Biochemist: The target is a type II toxin-antitoxin system PemK/MazF family toxin from Planctomycetota: MPSTTTCKTGDVVLVRFPFTDLTTHKRRPVLVVSPNEFSARHGDIVIVPLTSRAQGREFQLDKWREAGLINPTWLKALIATVAESLVEKRLGSLHPKDEGKVASVLGTLIEAKFIG

The starting antibody Fv, numbered sequentially along each chain, is: VH: QVQLVESGGGSVQPGRSLRLSCEASGFTLRDYVMHWVRQPPGKGLEWVSSINLYSDITAYADSVKGRFTISRDNARNSLYLQMNSLRLEDTAFYYCAKLNLYYSPDDNGFDYWGQGTLVTVSS VL: QSVLTQPPSASGTPGQRVTISCSGSSSDFENYVIYWYQQLPGTAPKLLIYRNNNRPSGVPDRFSGSRSGTSASLAISGLRSEDEADYYCAASDEYDAYELVFGTGTKVTVL

Folding the sequences together gives this model.
């Protein structure tokens, strides 16, 4: 059975692109933002996609190299749930210096009254 | 001056083990994914293994999986390759390398390679 | 398949342009980016081109890389005797710095 690595919060992982059919071999880096227990219970992960196409500065990871990425990298202002089985490889983990930036981006996507 | 120096090569019989070391100076290994690349004498290059900054991600060529283990000691600025169950086809020069697989327009674009250490596996 | 095929040899006279091909046959090749290495006799490889077409500082602009489909090309314009070396392409996934595949190598001879 393939050793699908269990994803942890903050992991930077490579997933099959969730918006194309599985006949393409395109893969995209994403940041896991779901709690570990969510993944264990549901077989899914909540992710923020990562891109090498420039966005605003507030989306740019300062420590992208340390996170296992090979390009200057920006968070996309997008949140999605994907099956953990779509994870192909772990690239690294979000650097602690970028955590505040991720929190800020997530805060723009979810109204404060819906966060406990 | 940036320098990578490999050591630990030698001649061994099949089935034996060797441990290669690589010492870096002039830059800090801690900041980089590090690689081993080998080249049989008179033949082409073959990527062997890599290890991330934190040693929690490693990768291996299929030809060495289960037999070779990459490790690093960032405090000593050193990289290692433990080679077990050596085979005739493992005979090669082994290079320690910091490969520039990154796109960074403000970087100088360099990779760094050691001089290589010869491993000979023969009966 | 993750095989990078190069011609075994190429040659030219000083001042000429030499082109070396690097061909992949795997469906994953479209996700890969290409590097080129020069290896002078008795020395470690040296990076000439990274991420398809970028030159490290100090690499002359007579070396250029290009990429189209499942193939890539290194061009050496203004060929010089010191360019006599082995040349390797290599590929990695666009997003992955851990794994690399080297091509079969091309010996360039300056006549």
């Amino acid at each position: 059975m393939p050793s699908t690595t269990t994803c942890k919060t903050g992991d930077v992982v490579l997933v099959r692109f969730p918006f194309t059919d599985l006949t393409t071999h395109k893969r995209r880096p994403v940041l896991v933002v779901s709690p570990n227990e969510f993944s264990a219970r549901h077989g899914d992960i909540v992710i923020v996609p990562l891109t090498s196409r420039a966005q605003g500065r507030e989306f740019q990871l300062d420590k992208w190299r340390e996170a296992g990425l090979i390009n200057p990298t920006w968070l996309k202002a997008l949140i999605a749930t994907v099956a953990e089985s779509l994870v192909e490889k772990r690239l690294g983990s979000l650097h602690p210096k970028d955590e505040g930036k991720v929190a800020s981006v997530l805060g723009t996507l979810i109204e404060a009254k819906f966060i406990g | 001056q940036v320098q990578l120096v490999e050591s630990g090569g030698g001649s061994v019989q099949p089935g034996r083990s060797l441990r290669l070391s690589c010492e870096a100076s002039g830059f800090t290994l801690r900041d980089y994914v590090m690689h081993w690349v080998r080249q049989p004498p008179g033949k082409g290059l073959e990527w062997v293994s890599s290890i991330n900054l934190y040693s929690d991600i490693t990768a291996y060529a299929d030809s060495v999986k289960g037999r070779f283990t990459i490790s690093r000691d960032n405090a000593r600025n050193s990289l290692y390759l433990q080679m077990n169950s050596l085979r005739l086809e493992d005979t090669a020069f082994y290079y320690c390398a910091k490969l520039n697989l990154y796109y960074s327009p403000d970087d100088n674009g360099f990779d760094y390679w050691g001089q290589g250490t010869l491993v000979t596996v023969s009966s | 398949q993750s095989v990078l095929t190069q011609p075994p040899s190429a040659s030219g006279t000083p001042g000429q342009r030499v082109t070396i091909s690097c061909s992949g046959s795997s469906s994953d090749f479209e996700n890969y980016v290409i590097y080129w290495y020069q290896q002078l006799p008795g020395t470690a490889p040296k990076l000439l081109i990274y991420r398809n077409n970028n030159r490290p500082s100090g690499v002359p602009d007579r070396f250029s890389g290009s990429r189209s489909g499942t193939s890539a090309s290194l061009a050496i314009s203004g060929l010089r005797s010191e360019d006599e070396a082995d040349y390797y392409c290599a590929a990695s996934d666009e997003y992955d710095a851990y794994e690399l595949v080297f091509g079969t190598g091309t010996k360039v001879t300056v006549l």

Structural biologist: Every structure and outcome here is a prediction, not an experimental measurement.

Biochemist: True or false: heavy Y102L makes the antibody a weaker binder.

Structural biologist: True, predicted binding is far weaker. In CDR-H3, the tyrosine rests against target R65 and I70; with leucine, no reliable complex emerges. A purely aliphatic side chain seems a poor fit there. The starting design remains our reference, the best so far.

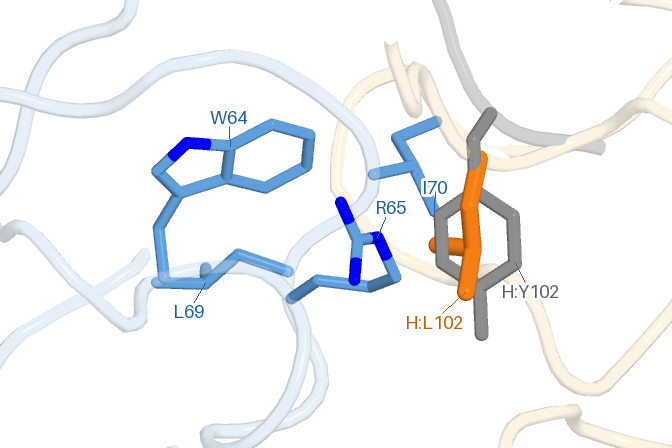
Heavy Y102L, with the old side chain gray, the new one orange, and target W64, R65, L69 and I70 blue. These views use one predicted model apiece and draw its polar contacts as dashes; the text follows the consensus of the predictions, so the two can differ.

Biochemist: How do heavy D56G and light D93S together affect the thermodynamic favourability of binding?

Structural biologist: It is predicted to drop sharply. Heavy D56 in CDR-H2 forms a salt bridge with target R90, and light D93 in CDR-L3 forms one with target R27. This mutant removes both charges and cannot be placed confidently on the target. Either loss could be responsible.

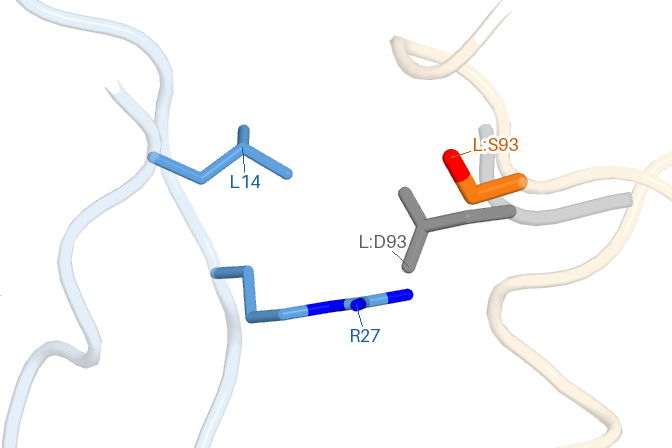
Light D93S beside target L14 and R27.

Biochemist: How would binding shift with heavy Y32Q and light Y95I?

Structural biologist: It is expected to stay about level, so neither is kept. Heavy Y32 in CDR-H1 only grazes target R65, and glutamine makes no lasting contact. In CDR-L3, isoleucine covers target L14 and P29 as the tyrosine does, suggesting that patch accepts another hydrophobic group. Elsewhere, heavy D107 loses its salt bridge to target R65, while heavy Y103 gains packing against target P72, and light A97 against target I70.

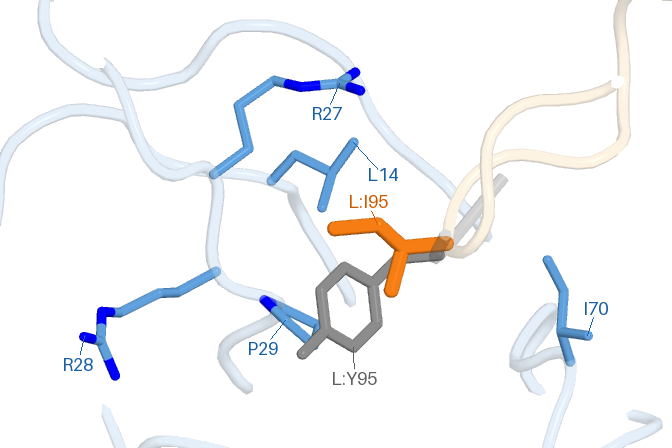
Light Y95I among target L14, R27, P29 and I70.

Biochemist: What is the impact of heavy I57F with light Y95P on binding strength?

Structural biologist: Computed strength decreases greatly. In the reference, heavy I57 in CDR-H2 lies against target R90 and L91, and light Y95 against target L14 and P29. The mutant has no dependable binding mode. Phenylalanine might crowd its site, or proline might distort its loop.

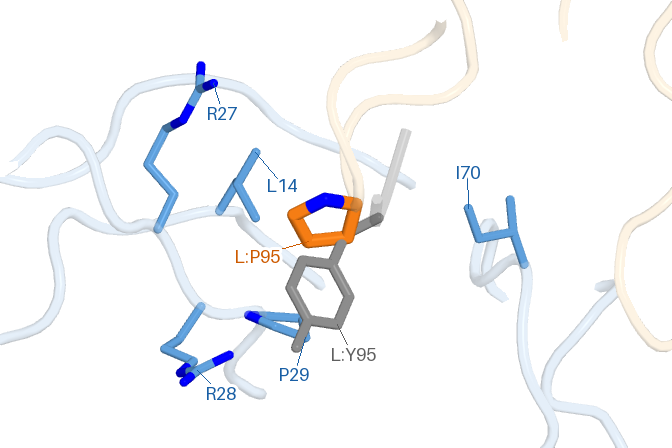
Light Y95P laid onto the earlier design's pose, near target L14, R27, P29 and I70.

Biochemist: Suppose heavy Y32K and light D93W were present. Would this be a poorer binder?

Structural biologist: Yes, a much poorer one by prediction, with no trustworthy placement. Tryptophan cannot keep light D93's salt bridge to target R27, and lysine brings positive charge near target R65. Both could hurt, and the pair does not separate them.

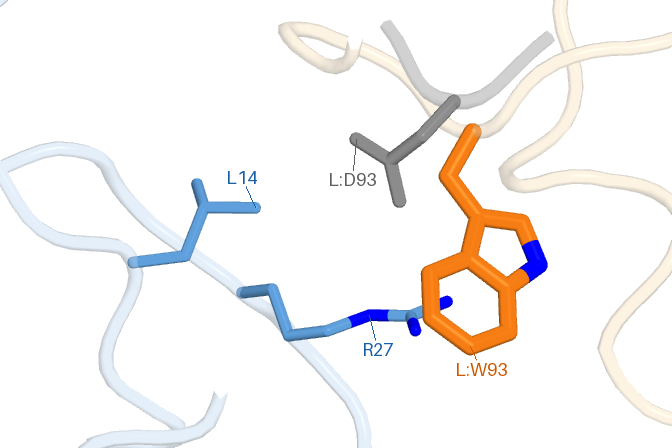
Light D93W beside target L14 and R27.

Biochemist: Describe the change in predicted affinity from heavy D56S.

Structural biologist: It falls steeply, and the complex becomes uncertain. Serine is polar, but lacks the charge that pairs with target R90. Because this replacement comes alone, it argues that the salt bridge is an important anchor.

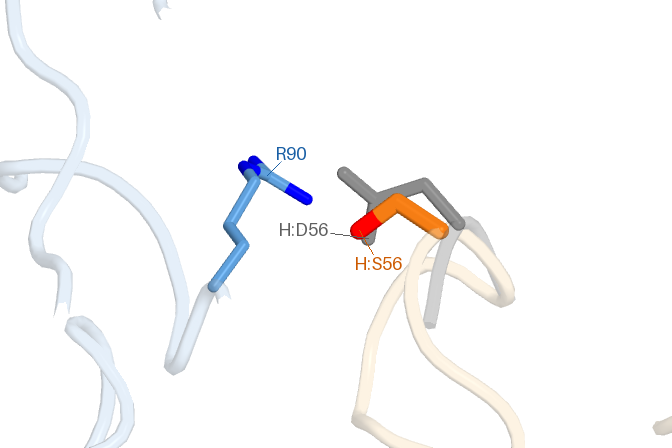
Heavy D56S laid onto the earlier design's pose, beside target R90.

Biochemist: True or false: light N31D with light A97P weakens binding.

Structural biologist: False, predicted binding strengthens, and this mutant becomes the reference. In CDR-L3, alanine only brushes target I70, whereas proline packs against it and may also stiffen the loop. In CDR-L1, aspartate, like asparagine, scarcely reaches target R27, though its charge could attract that arginine. Neither replacement can take sole credit.

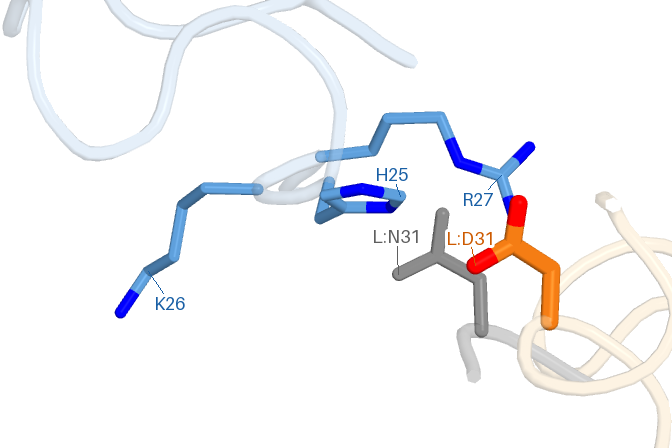
Light N31D near target H25, K26 and R27.

Biochemist: How does heavy Y54F affect the favourability of binding?

Structural biologist: As modelled, it is essentially unaffected. This CDR-H2 tyrosine skims target E66 and H95, while phenylalanine settles against E66. The hydroxyl appears dispensable, but removing it offers no clear gain, so tyrosine stays.

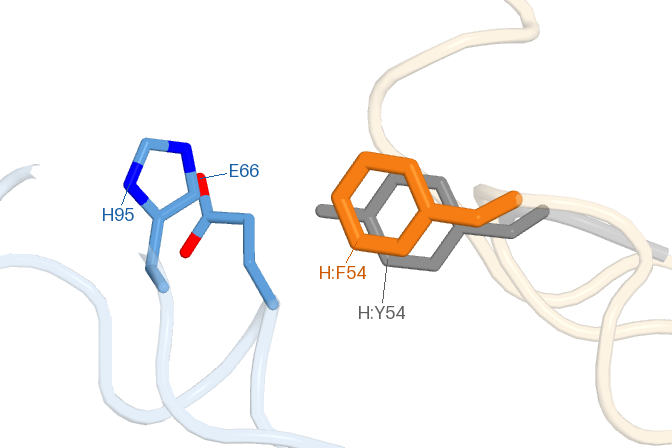
Heavy Y54F with target E66 and H95.

Biochemist: How would binding shift if the antibody took on heavy D107K and light Y98F?

Structural biologist: It is expected to weaken severely, with no convincing bound arrangement. Heavy D107 in CDR-H3 pairs with target R65, so lysine could turn attraction into repulsion. Light Y98 in CDR-L3 leans on target L91 and hydrogen-bonds to its backbone, a bond phenylalanine's ring cannot supply. Either replacement, or both, may be to blame.

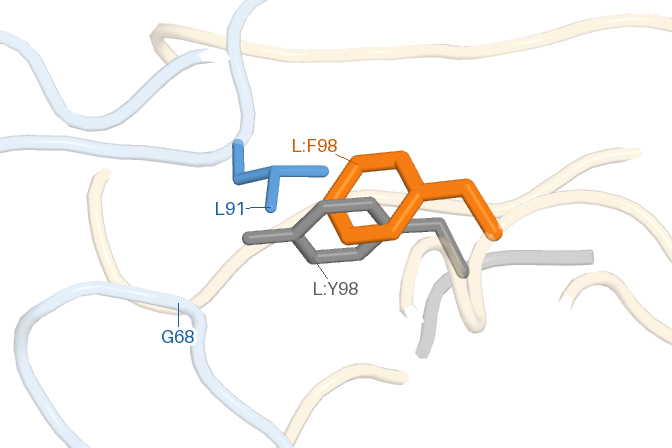
Light Y98F beside target G68 and L91.

Biochemist: Identify the impact of light E94K on binding strength.

Structural biologist: Predicted strength increases, making this the reference. Both glutamate and lysine at this CDR-L3 position merely graze target I70, so direct contact doesn't explain it. Elsewhere, heavy Y103 gains packing against target P72, and light E99 recovers the salt bridge to target K89 seen in the starting design. Reversing a charge in this acidic loop may help indirectly.

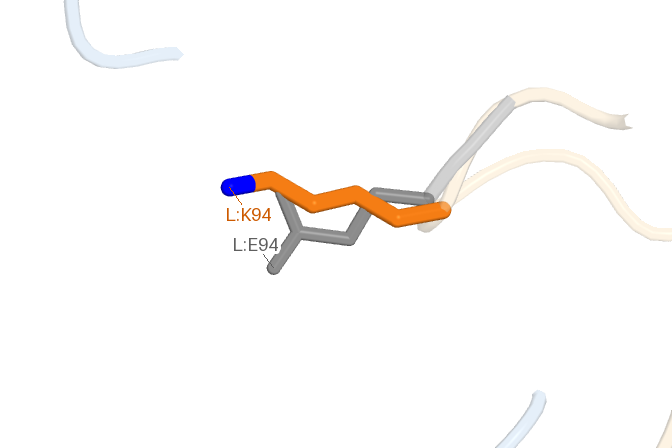
Light E94K, with no target residue close enough to be drawn.

Biochemist: Suppose it carried heavy D56Y and light Y98L. Would it bind more poorly?

Structural biologist: Yes, the prediction is poorer. Neither new side chain holds a steady contact, so the salt bridge to target R90 disappears, along with light Y98's packing and backbone hydrogen bond at target L91. Heavy Y54 now meets target H95 and light D96 meets target L91, apparently without making up the loss.

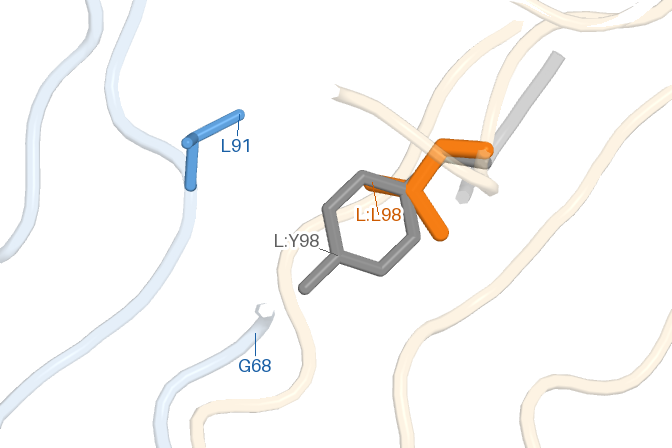
Light Y98L beside target G68 and L91.

Biochemist: What happens to predicted affinity with heavy Y103Q and light D96Y?

Structural biologist: It holds about steady, so the reference stands. Heavy Y103 in CDR-H3 contacts target W64, N71 and P72. Glutamine packs against target I70 instead, keeping the backbone-to-backbone hydrogen bond to that residue, which needs no ring. In CDR-L3, light D96Y gives up a salt bridge to target K89 but lies against both K89 and L91. These trades may roughly cancel.

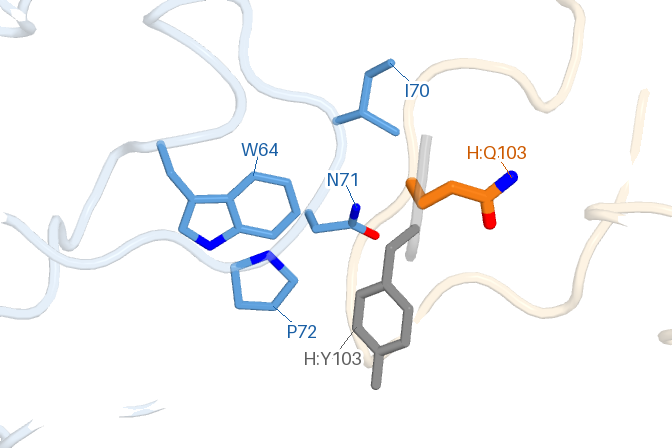
Heavy Y103Q among target W64, I70, N71 and P72.

Biochemist: True or false: heavy T28S with heavy Y102Q makes a weaker binder.

Structural biologist: False, it is modelled as stronger, and both replacements enter the reference. Heavy Y102 packs against target R65, L69 and I70. Glutamine keeps the I70 contact and hydrogen-bonds to the backbone of R65 and L69. Leucine offers neither those bonds nor tyrosine's broad ring, which could explain its earlier result. Heavy position 28 in CDR-H1 has no persistent target contact either way, so glutamine is the likelier contributor, though it is not tested alone.

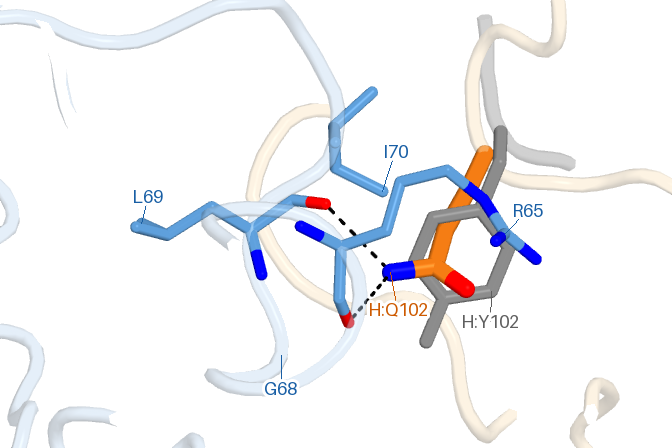
Heavy Y102Q with target R65, G68, L69 and I70.

Biochemist: How is the favourability of binding affected by light D31E and light D96N?

Structural biologist: Its computed favourability hardly moves, and neither is retained. In the current reference, light D31 packs against target R27 and forms a salt bridge with it; glutamate preserves both. Asparagine at light 96 still touches target K89 but loses the salt bridge, again suggesting that this charge pair is expendable.

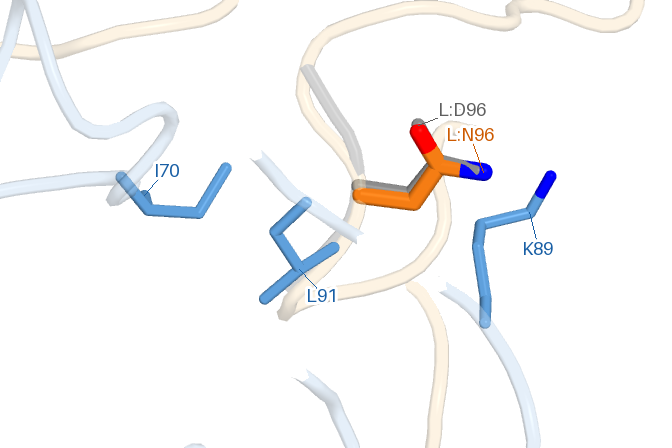
Light D96N near target I70, K89 and L91.

Biochemist: How would binding shift with light D96E and light P97Y?

Structural biologist: It is predicted to weaken greatly. Glutamate lies against target K89 and L91 without the salt bridge, while tyrosine contacts target G68 and I70 just as proline does. Other mutants tolerate losing that bridge, so the contacts don't explain so large a fall. Exchanging a rigid proline for a bulky ring may strain the loop.

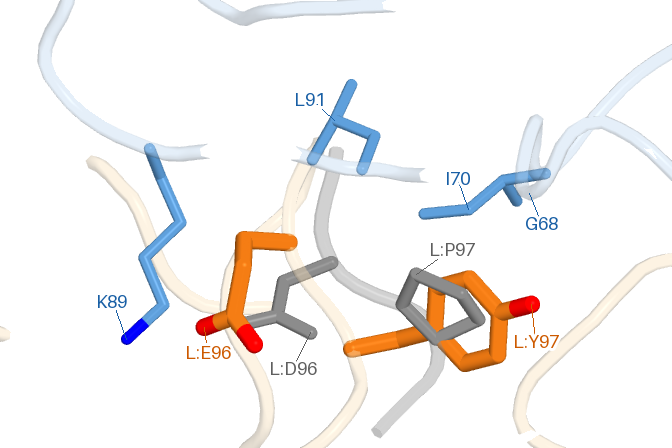
Light D96E and P97Y with target G68, I70, K89 and L91.

Biochemist: Which design comes out best overall?

Structural biologist: The one carrying heavy T28S and Y102Q with light N31D, E94K and A97P. It is predicted to bind far better than the start, with a confidently modelled interface: VH: QVQLVESGGGSVQPGRSLRLSCEASGFSLRDYVMHWVRQPPGKGLEWVSSINLYSDITAYADSVKGRFTISRDNARNSLYLQMNSLRLEDTAFYYCAKLNLQYSPDDNGFDYWGQGTLVTVSS VL: QSVLTQPPSASGTPGQRVTISCSGSSSDFEDYVIYWYQQLPGTAPKLLIYRNNNRPSGVPDRFSGSRSGTSASLAISGLRSEDEADYYCAASDKYDPYELVFGTGTKVTVL

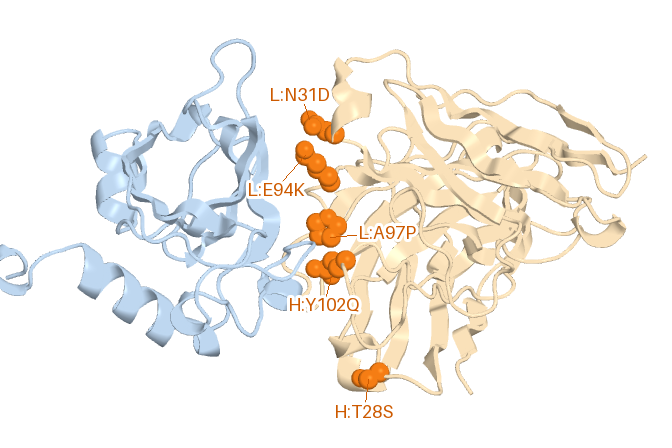
The whole final complex, with the target pale blue, the binder pale orange, and side chains that differ from the start as orange spheres.

Biochemist: So what does this target want from a binder?

Structural biologist: The predictions favour acidic side chains facing its basic ones. The clearest case is heavy D56 against target R90. Light D31 and D93 pair with target R27, even though D93 also sits near the like charge of target E88. Light D96 and E99 pair with target K89.

Along the target's stretch from R65 to P72, they favour backbone hydrogen bonds combined with close packing. Heavy Q102 bonds to target R65 and L69, the backbone of heavy 103 bonds to target I70, and a compact proline at light 97 fits against target G68 and I70. Hydrophobic contacts complete the interface: heavy I57 and light Y98 cover target L91, the tyrosine also bonding to its backbone, while tyrosine or isoleucine at light 95 covers target L14 and P29. Heavy 54 and 103 and light 96 appear to allow some variation.

The predictions argue most directly against removing the charge at heavy 56 or putting leucine at heavy 102. On evidence from paired replacements only, they also discourage losing light D93 or Y98, lysine at heavy 32 or 107, proline at light 95, and bulky aromatic rings at heavy 57 or light 97.